Reading the interface of a minibinder for a Trm112p-like protein

The starting design is a 65-residue minibinder that lays two helices against a Trm112p-like protein from green plants (Viridiplantae). All structures and binding effects described here come from computation, not experiment.

Target: MRLLTHNMLACNIKGVTKGFPLGIEHTRLETKESELNADFLRHIFPKLDWKAFHEAAQSVGVNNIPDQVEPVMLDDDEFLRKFHHALLEVHLEEGALICPETGRRFPVTKGVPNMLLNEDEV

Starting design: DEEFIKLFAFALIKDVMQMYRNAFLKSIAEIYASNSEKGKRQLRIVIKQYRKQVKRVLKKVFEPQ

Modelled complex:
């Protein structure tokens, strides 16, 4: 799972109102190189919860993401490289996503979170 | 561009489908093997959860913040 996908996910347990961002526990991370697309990064930047992404990056050992982004930084190749690497090249392969309100664990295996809820939780 | 954002949304929806794939397949297999009301109920619950995550993705990608 990439941090792009993490930024889209929440805990949907019935009655949970603060189920985002999900906490990350990792037992295996992989780096998978991909082509940097600057136009993609500029288009997706306003769609991300940046605070959630920054915290997620730190939790997977990526500490070079700034906590605030100025518009001029989206034209900086060094920033775009760091952004691309953290968002799209770091993969959570084994671990868990954790609801910040309830502590509910969603296991991640082979890069895929199991987000399934029980019938009484829906 | 809007075309670029649509391709992005499609990729994310595909990721969301993978999160529920085994539950979909298990529910369908149970319905096929025994035509059980339990399997039908489980499938409806899986669809409901999948739709809720997909709705979140579409809202985040297409709606202004």
């Amino acid at each position: 799972m990439r941090l792009l996908t993490h930024n889209m996910l929440a805990c949907n347990i019935k009655g949970v109102t603060k189920g985002f961002p999900l906490g990350i526990e990792h037992t295996r991370l992989e780096t998978k190189e991909s082509e940097l697309n600057a136009d993609f990064l500029r288009h997706i930047f306003p769609k991300l919860d940046w605070k959630a992404f920054h915290e997620a990056a730190q939790s997977v050992g990526v500490n070079n993401i700034p906590d605030q982004v100025e518009p001029v930084m989206l034209d900086d190749d060094e920033f775009l490289r760091k952004f691309h690497h953290a968002l799209l090249e770091v993969h959570l392969e084994e671990g868990a996503l954790i609801c910040p309100e309830t502590g509910r664990r969603f296991p991640v295996t082979k890069g895929v979170p199991n987000m399934l809820l029980n019938e009484d939780e829906v | 561009d809007e075309e670029f954002i649509k391709l992005f949304a499609f990729a994310l929806i595909k990721d969301v489908m993978q999160m529920y794939r085994n539950a979909f397949l298990k529910s369908i297999a149970e319905i096929y093997a025994s035509n059980s009301e339990k399997g039908k109920r489980q499938l409806r619950i899986v669809i409901k959860q999948y739709r809720k995550q997909v709705k979140r993705v579409l809202k985040k990608v297409f709606e202004p913040q």

The binder's first helix runs from target His43 and Phe40, past Leu4 and Met8, to the loop bearing Met115 and Leu116. Its second helix returns from target Glu119 by way of Asn12 to Asn7 and Lys47. Each variant is built on and compared with the reference, the best design so far. Substituted residues are always the binder's.

1. Problem: Leu12 rests against target Leu4 and Met8, and Met19 against target Leu9, Pro113 and Met115. What follows from L12R with M19W? Solution: Predicted affinity is far lower, and no reliable bound arrangement emerges. A charge and a bulky ring may fit these hydrophobic patches poorly, though either could be responsible.

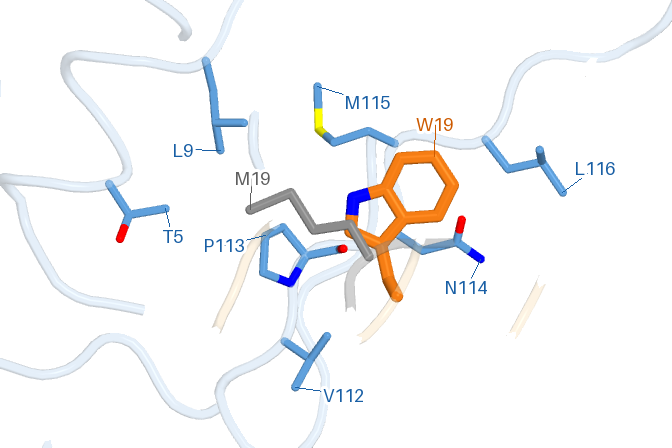
M19W near target Leu9, Pro113 and Met115, with the old side chain gray, the new one orange and target residues blue. Only one of the repeated predictions is pictured each time, with dashes for its possible hydrogen bonds; a bond that most other predictions lack is treated as absent in the text.

2. Problem: Gln18 grazes target Val112, Tyr20 lies against target Met115 and Leu116, and Gln53 hydrogen-bonds to target Asn12 and the Ala10 backbone. How do Q18F, Y20L and Q53W fare? Solution: The variant underperforms badly in silico and cannot be placed with confidence. Losing Tyr20's ring or Gln53's amide might contribute.

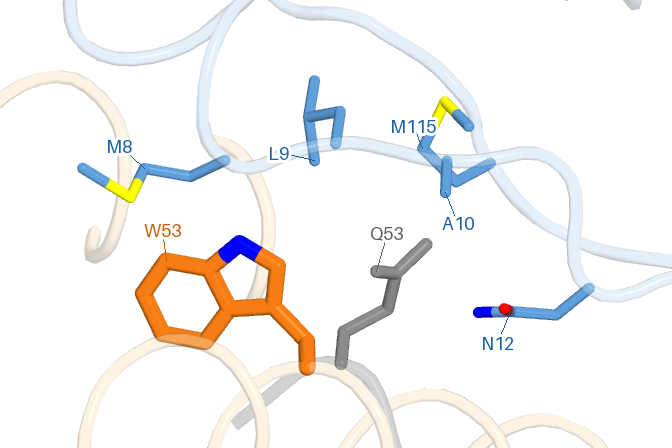
Q53W beside target Leu9, Ala10 and Asn12.

3. Problem: Tyr20 covers target Met115 and Leu116, Lys48 meets target Val122, and Lys60 touches target Met8 while hydrogen-bonding to Asn7. What do Y20I, K48V and K60V do? Solution: This is a much poorer predicted binder, with an uncertain position on the target. Valine cannot supply lysine's hydrogen bonds, one possible cause among several.

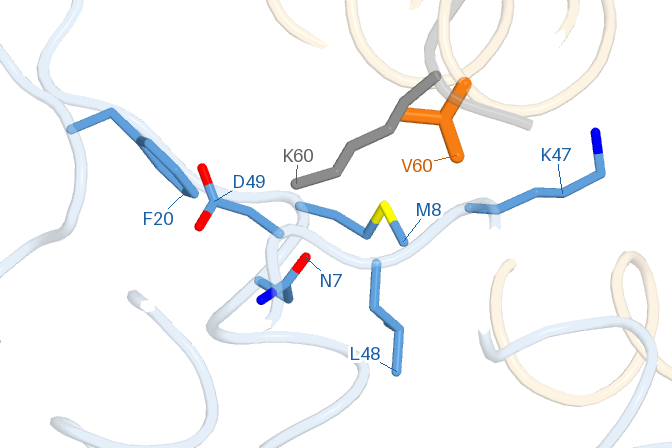
K60V near target Asn7, Met8 and Lys47.

4. Problem: Lys48 and Lys60 sit as before, and Val57 brushes target Met8. What about K48N, V57Y and K60M? Solution: The combination is computed to be strongly unfavorable. Tyr57 and Met60 both contact target Met8, but the hydrogen bonds to target Asn7 vanish and Asn48 finds no lasting partner. Added packing apparently fails to cover the losses.

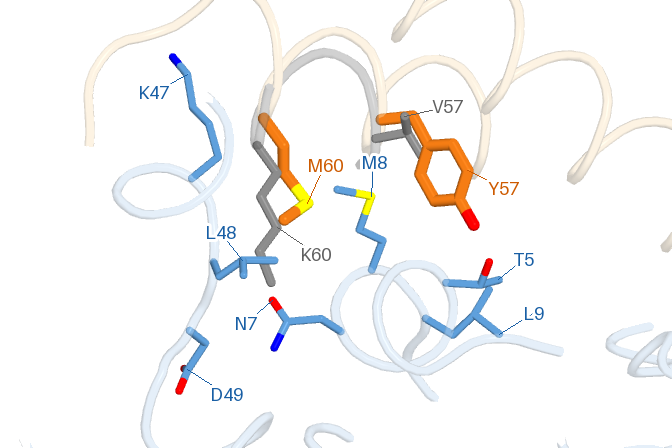
K60M and V57Y around target Asn7, Met8 and Leu9.

5. Problem: Phe4 sits against target Asp39, Phe40 and His43, and Lys60 bonds to target Asn7. How do F4Y and K60R compare? Solution: Predicted affinity is higher, and this variant becomes the reference. Tyr4 keeps the same partners. Arg60 retains the hydrogen bonds and also reaches target Lys47, as does binder Phe8. Extending contacts while preserving their chemistry probably helps, though neither substitution is tested alone.

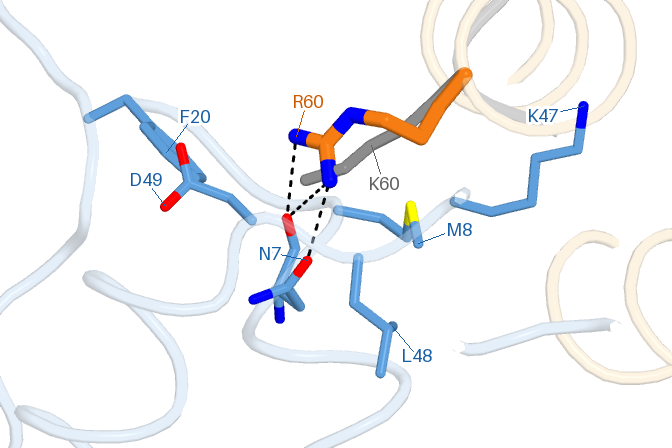
K60R beside target Asn7, Met8 and Lys47.

6. Problem: Tyr4 meets target Asp39, Phe40 and His43, Tyr20 meets target Met115 and Leu116, and Val57 skims target Met8. What comes of Y4H, Y20I and V57R? Solution: Predicted affinity falls steeply, leaving no dependable model of the complex. Tyr20 is again replaced, but the other substitutions could equally be at fault.

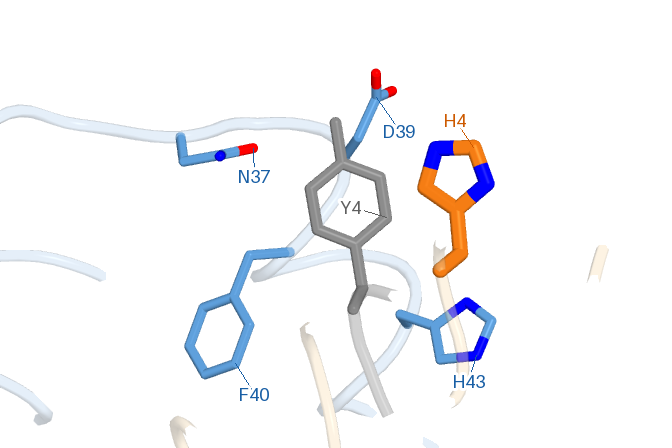
Y4H near target Asp39, Phe40 and His43.

7. Problem: Gln49 touches target Leu117 and Val122 and hydrogen-bonds to the Leu117 backbone; Arg56 now only grazes target Met8, Ala10 and Asn12. What do Q49M and R56M bring? Solution: Predicted affinity is about the same, so the reference stands. Met49 trades the hydrogen bond for contact with target Leu116, Met56 settles against target Met8, and binder Tyr20 loses its contacts. Gains and losses may cancel.

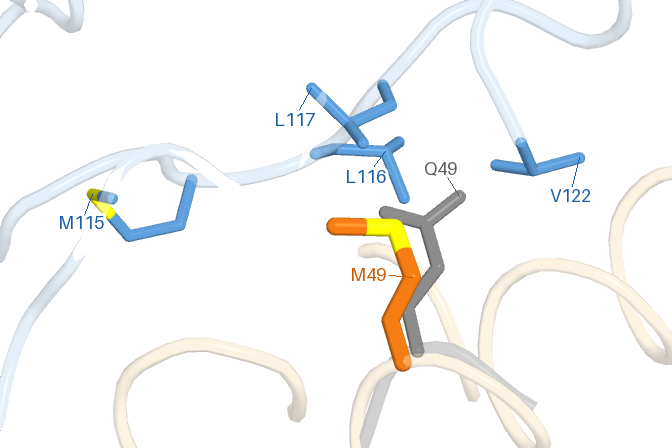
Q49M among target Leu116, Leu117 and Val122.

8. Problem: Gln18 lightly meets target Val112, Ile31 has no regular partner, and Ile45 leans on target Glu119. How do Q18P, I31V and I45L perform? Solution: The variant underperforms in silico. Pro18 touches target Val112, Val31 stays unengaged and Leu45 keeps target Glu119, so the contacts explain little. Proline, lacking a backbone NH, may disturb the first helix.

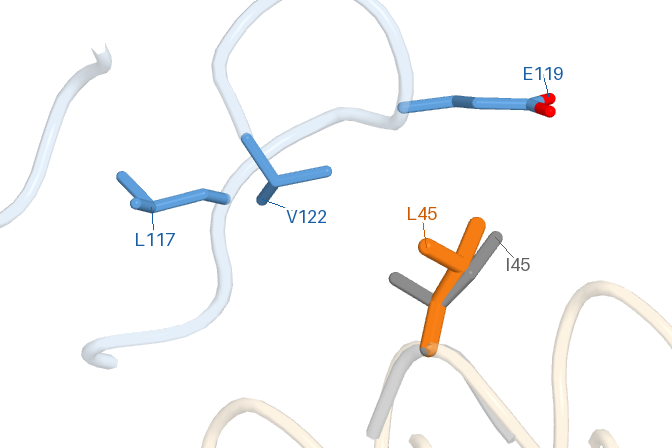
I45L near target Glu119 and Val122.

9. Problem: Asp1 touches target His43 and bonds to it through the backbone, Phe8 nestles among target Leu4, Met8, Phe40, Ile44 and Lys47, and Val46 brushes target Leu116. What results from D1A, F8Y and V46G? Solution: The design is a poorer predicted binder. Ala1 loses the hydrogen bond, Tyr8 retains only target Leu4 and Phe40, and binder Tyr4 leaves target Phe40 and His43. The added hydroxyl may suit this greasy pocket poorly, and glycine may loosen the second helix.

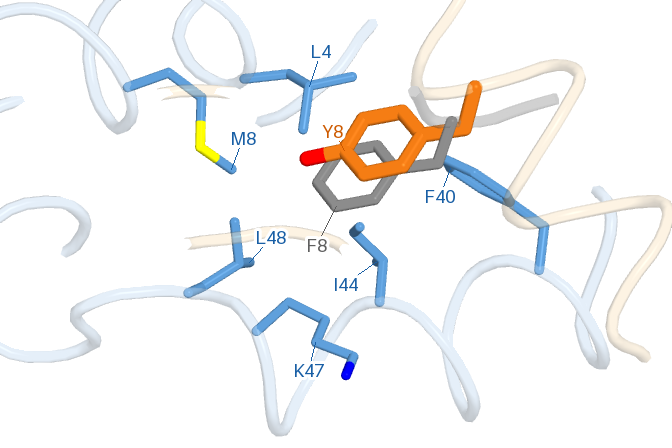
F8Y among target Leu4, Met8, Phe40 and Ile44.

10. Problem: Ile5 touches target His43, Ile45 touches target Glu119, and Arg60 hydrogen-bonds to target Asn7. What is the effect of I5L, I45E and R60F? Solution: The set is computed to be unfavorable. Phe60 nestles widely, including against target Leu4, Ile44 and Leu48, but forfeits the hydrogen bonds. Glu45 shifts to target Val122, perhaps repelled by Glu119, and both Leu5 and binder Asp1 lose target His43. Broad packing alone seems insufficient.

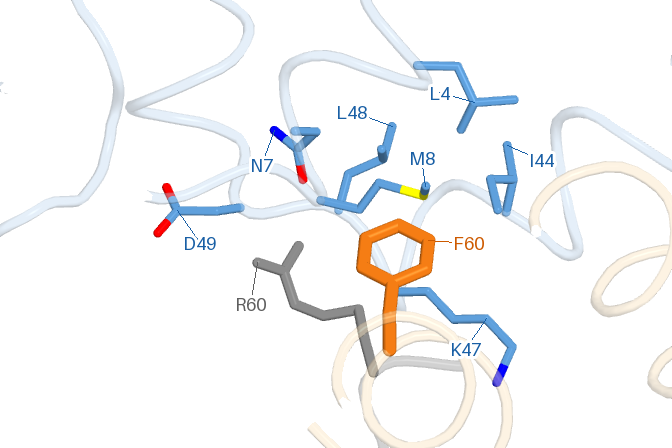
R60F beside target Asn7, Ile44 and Leu48.

11. Problem: Ile45 lies against target Glu119, and Val57 is at the edge of target Met8. Where do I45K and V57F lead? Solution: The variant performs comparably in silico and is not kept. Phe57 contacts target Met8 and Leu9. Lys45 forms a salt bridge with target Glu119 while binder Arg41 loses its own, suggesting an exchange with no net gain.

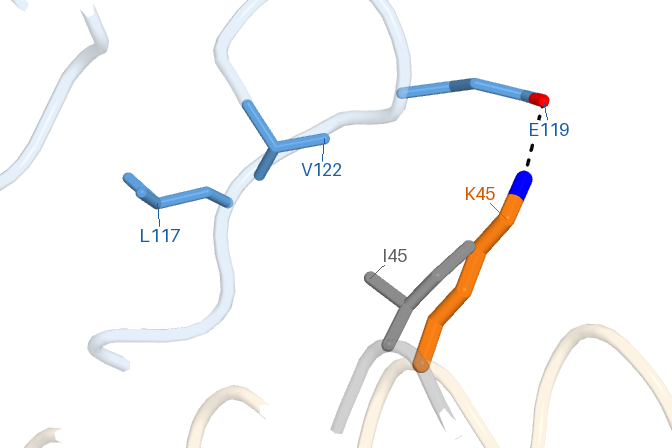
I45K beside target Glu119.

12. Problem: Asp1 engages target His43, Gln53 now rests on target Leu9, and Arg56 skims target Met8, Ala10 and Asn12. What happens with D1S, Q53R and R56Y? Solution: This variant outperforms the reference in silico and replaces it. Ser1 keeps the backbone hydrogen bond, and Tyr56 lies against target Met8. Arg53 spans target Leu9 and Met115 and bonds to the Ala10 backbone. Arginine's long stem and polar tip plausibly suit this mixed surface, but credit belongs to the set.

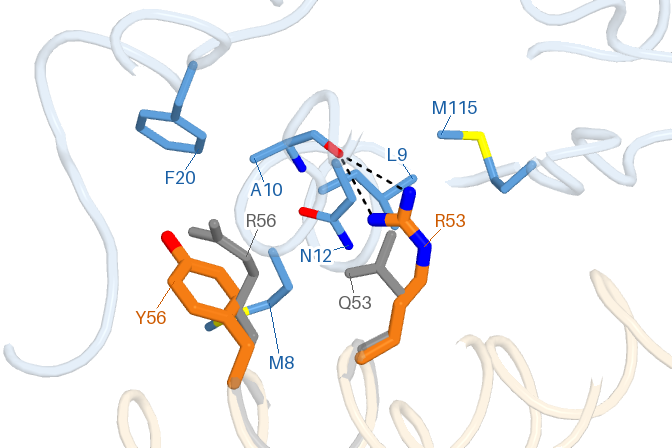
Q53R and R56Y near target Met8, Leu9, Ala10 and Met115.

13. Problem: Ile5 contacts target His43 and Lys47, while Ala11 and Ile13 make no sustained contact. Do I5L, A11M and I13V matter? Solution: Predicted affinity hardly moves, and the reference stays. Met11 reaches target Phe40, Leu5 keeps only target Lys47, and Val13 remains unengaged. These may be offsetting adjustments.

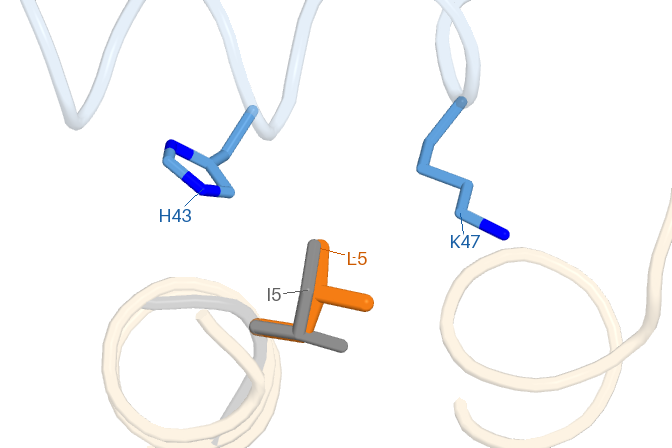
I5L near target His43 and Lys47.

14. Problem: Phe8 occupies the pocket around target Leu4, Met8, Phe40 and Ile44, and Ile45 meets target Glu119. What follows from F8A with I45L? Solution: The pair is computed to be roughly neutral and is not adopted. Ala8 retains only target Phe40, while Leu45 adds target Val122. New contacts elsewhere, such as binder Leu12 with target Thr5, may compensate, but do not clearly explain why the ring can go.

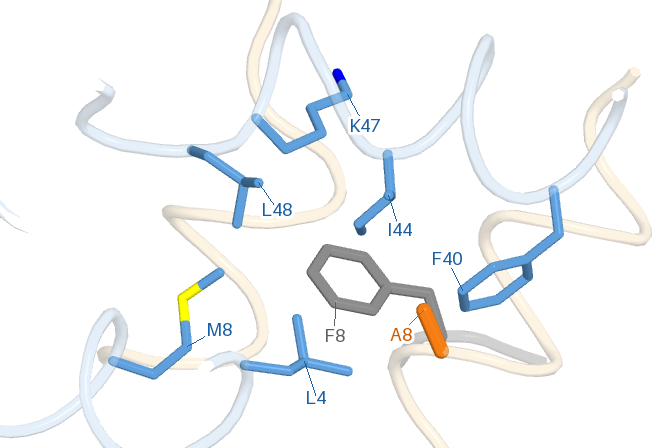
F8A among target Leu4, Met8, Phe40 and Ile44.

15. Problem: Ile5 touches target His43 and Lys47, and Gln18 grazes target Val112. How do I5L and Q18A compare? Solution: The result is a similar predicted binder, so the reference holds. Leu5 again gives up target His43, and Ala18 still grazes target Val112. Neither original side chain appears essential.

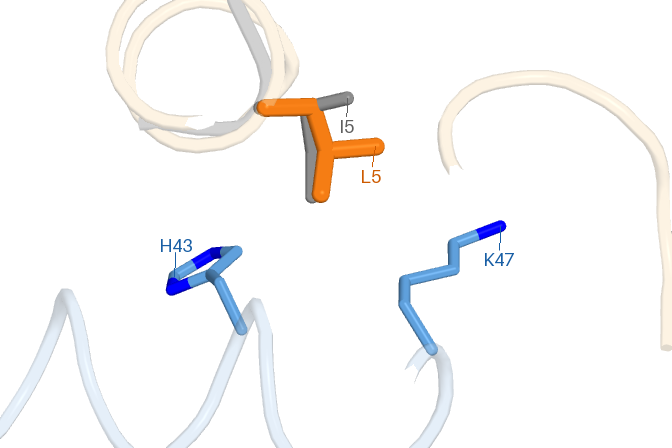
I5L beside target His43 and Lys47.

16. Problem: Neither Leu7 nor Ala11 consistently meets the target. What do L7M and A11M change? Solution: Predicted affinity is essentially level, and neither is kept. Both methionines reach target Phe40, so further packing there seems to add little.

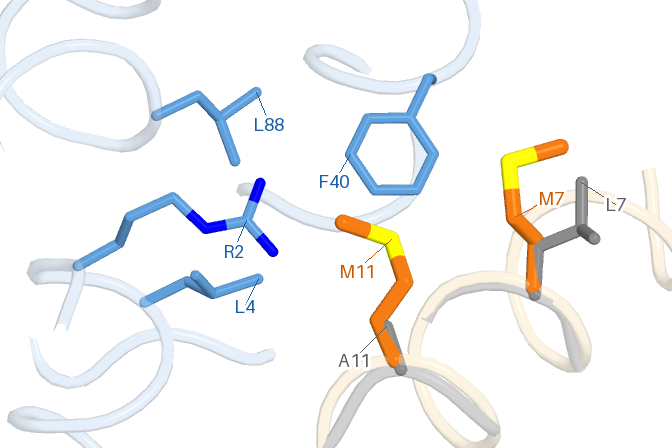
A11M and L7M near target Leu4 and Phe40.

The best design overall is variant 12, a better predicted binder than the start, with a confidently modelled interface. It carries D1S, F4Y, Q53R, R56Y and K60R.

Final design: SEEYIKLFAFALIKDVMQMYRNAFLKSIAEIYASNSEKGKRQLRIVIKQYRKRVKYVLKRVFEPQ

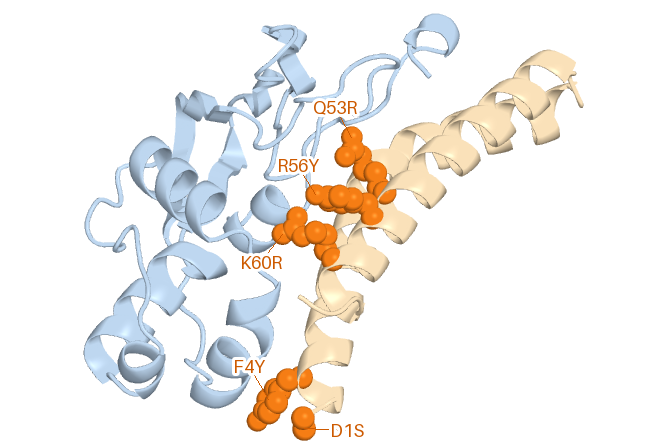
The final complex, with the target pale blue, the binder pale orange and side chains that differ from the start as orange spheres.

The predictions favor a hydrophobic face on the binder's first helix: an aromatic ring at position 4 by target Phe40 and His43, Leu12 by target Leu4 and Met8, and Met19 and Tyr20 by target Met115. Binder Phe8 fills a pocket, although alanine is tolerated alongside I45L. On the second helix, they favor long hydrogen-bond donors, with Arg60 at target Asn7 and Arg53 at the target Ala10 backbone, along with Tyr56 against target Met8 and a positive charge near target Glu119.

The predictions disfavor variants with a nonpolar residue at binder position 60, a replacement for Tyr20, L12R with M19W, proline or glycine within a helix, or an acid facing target Glu119. Each warning comes from combined substitutions, so individual blame remains uncertain. Extra hydrophobic contact pays no predicted dividend around target Phe40, and the favored designs extend their packing while keeping their polar anchors.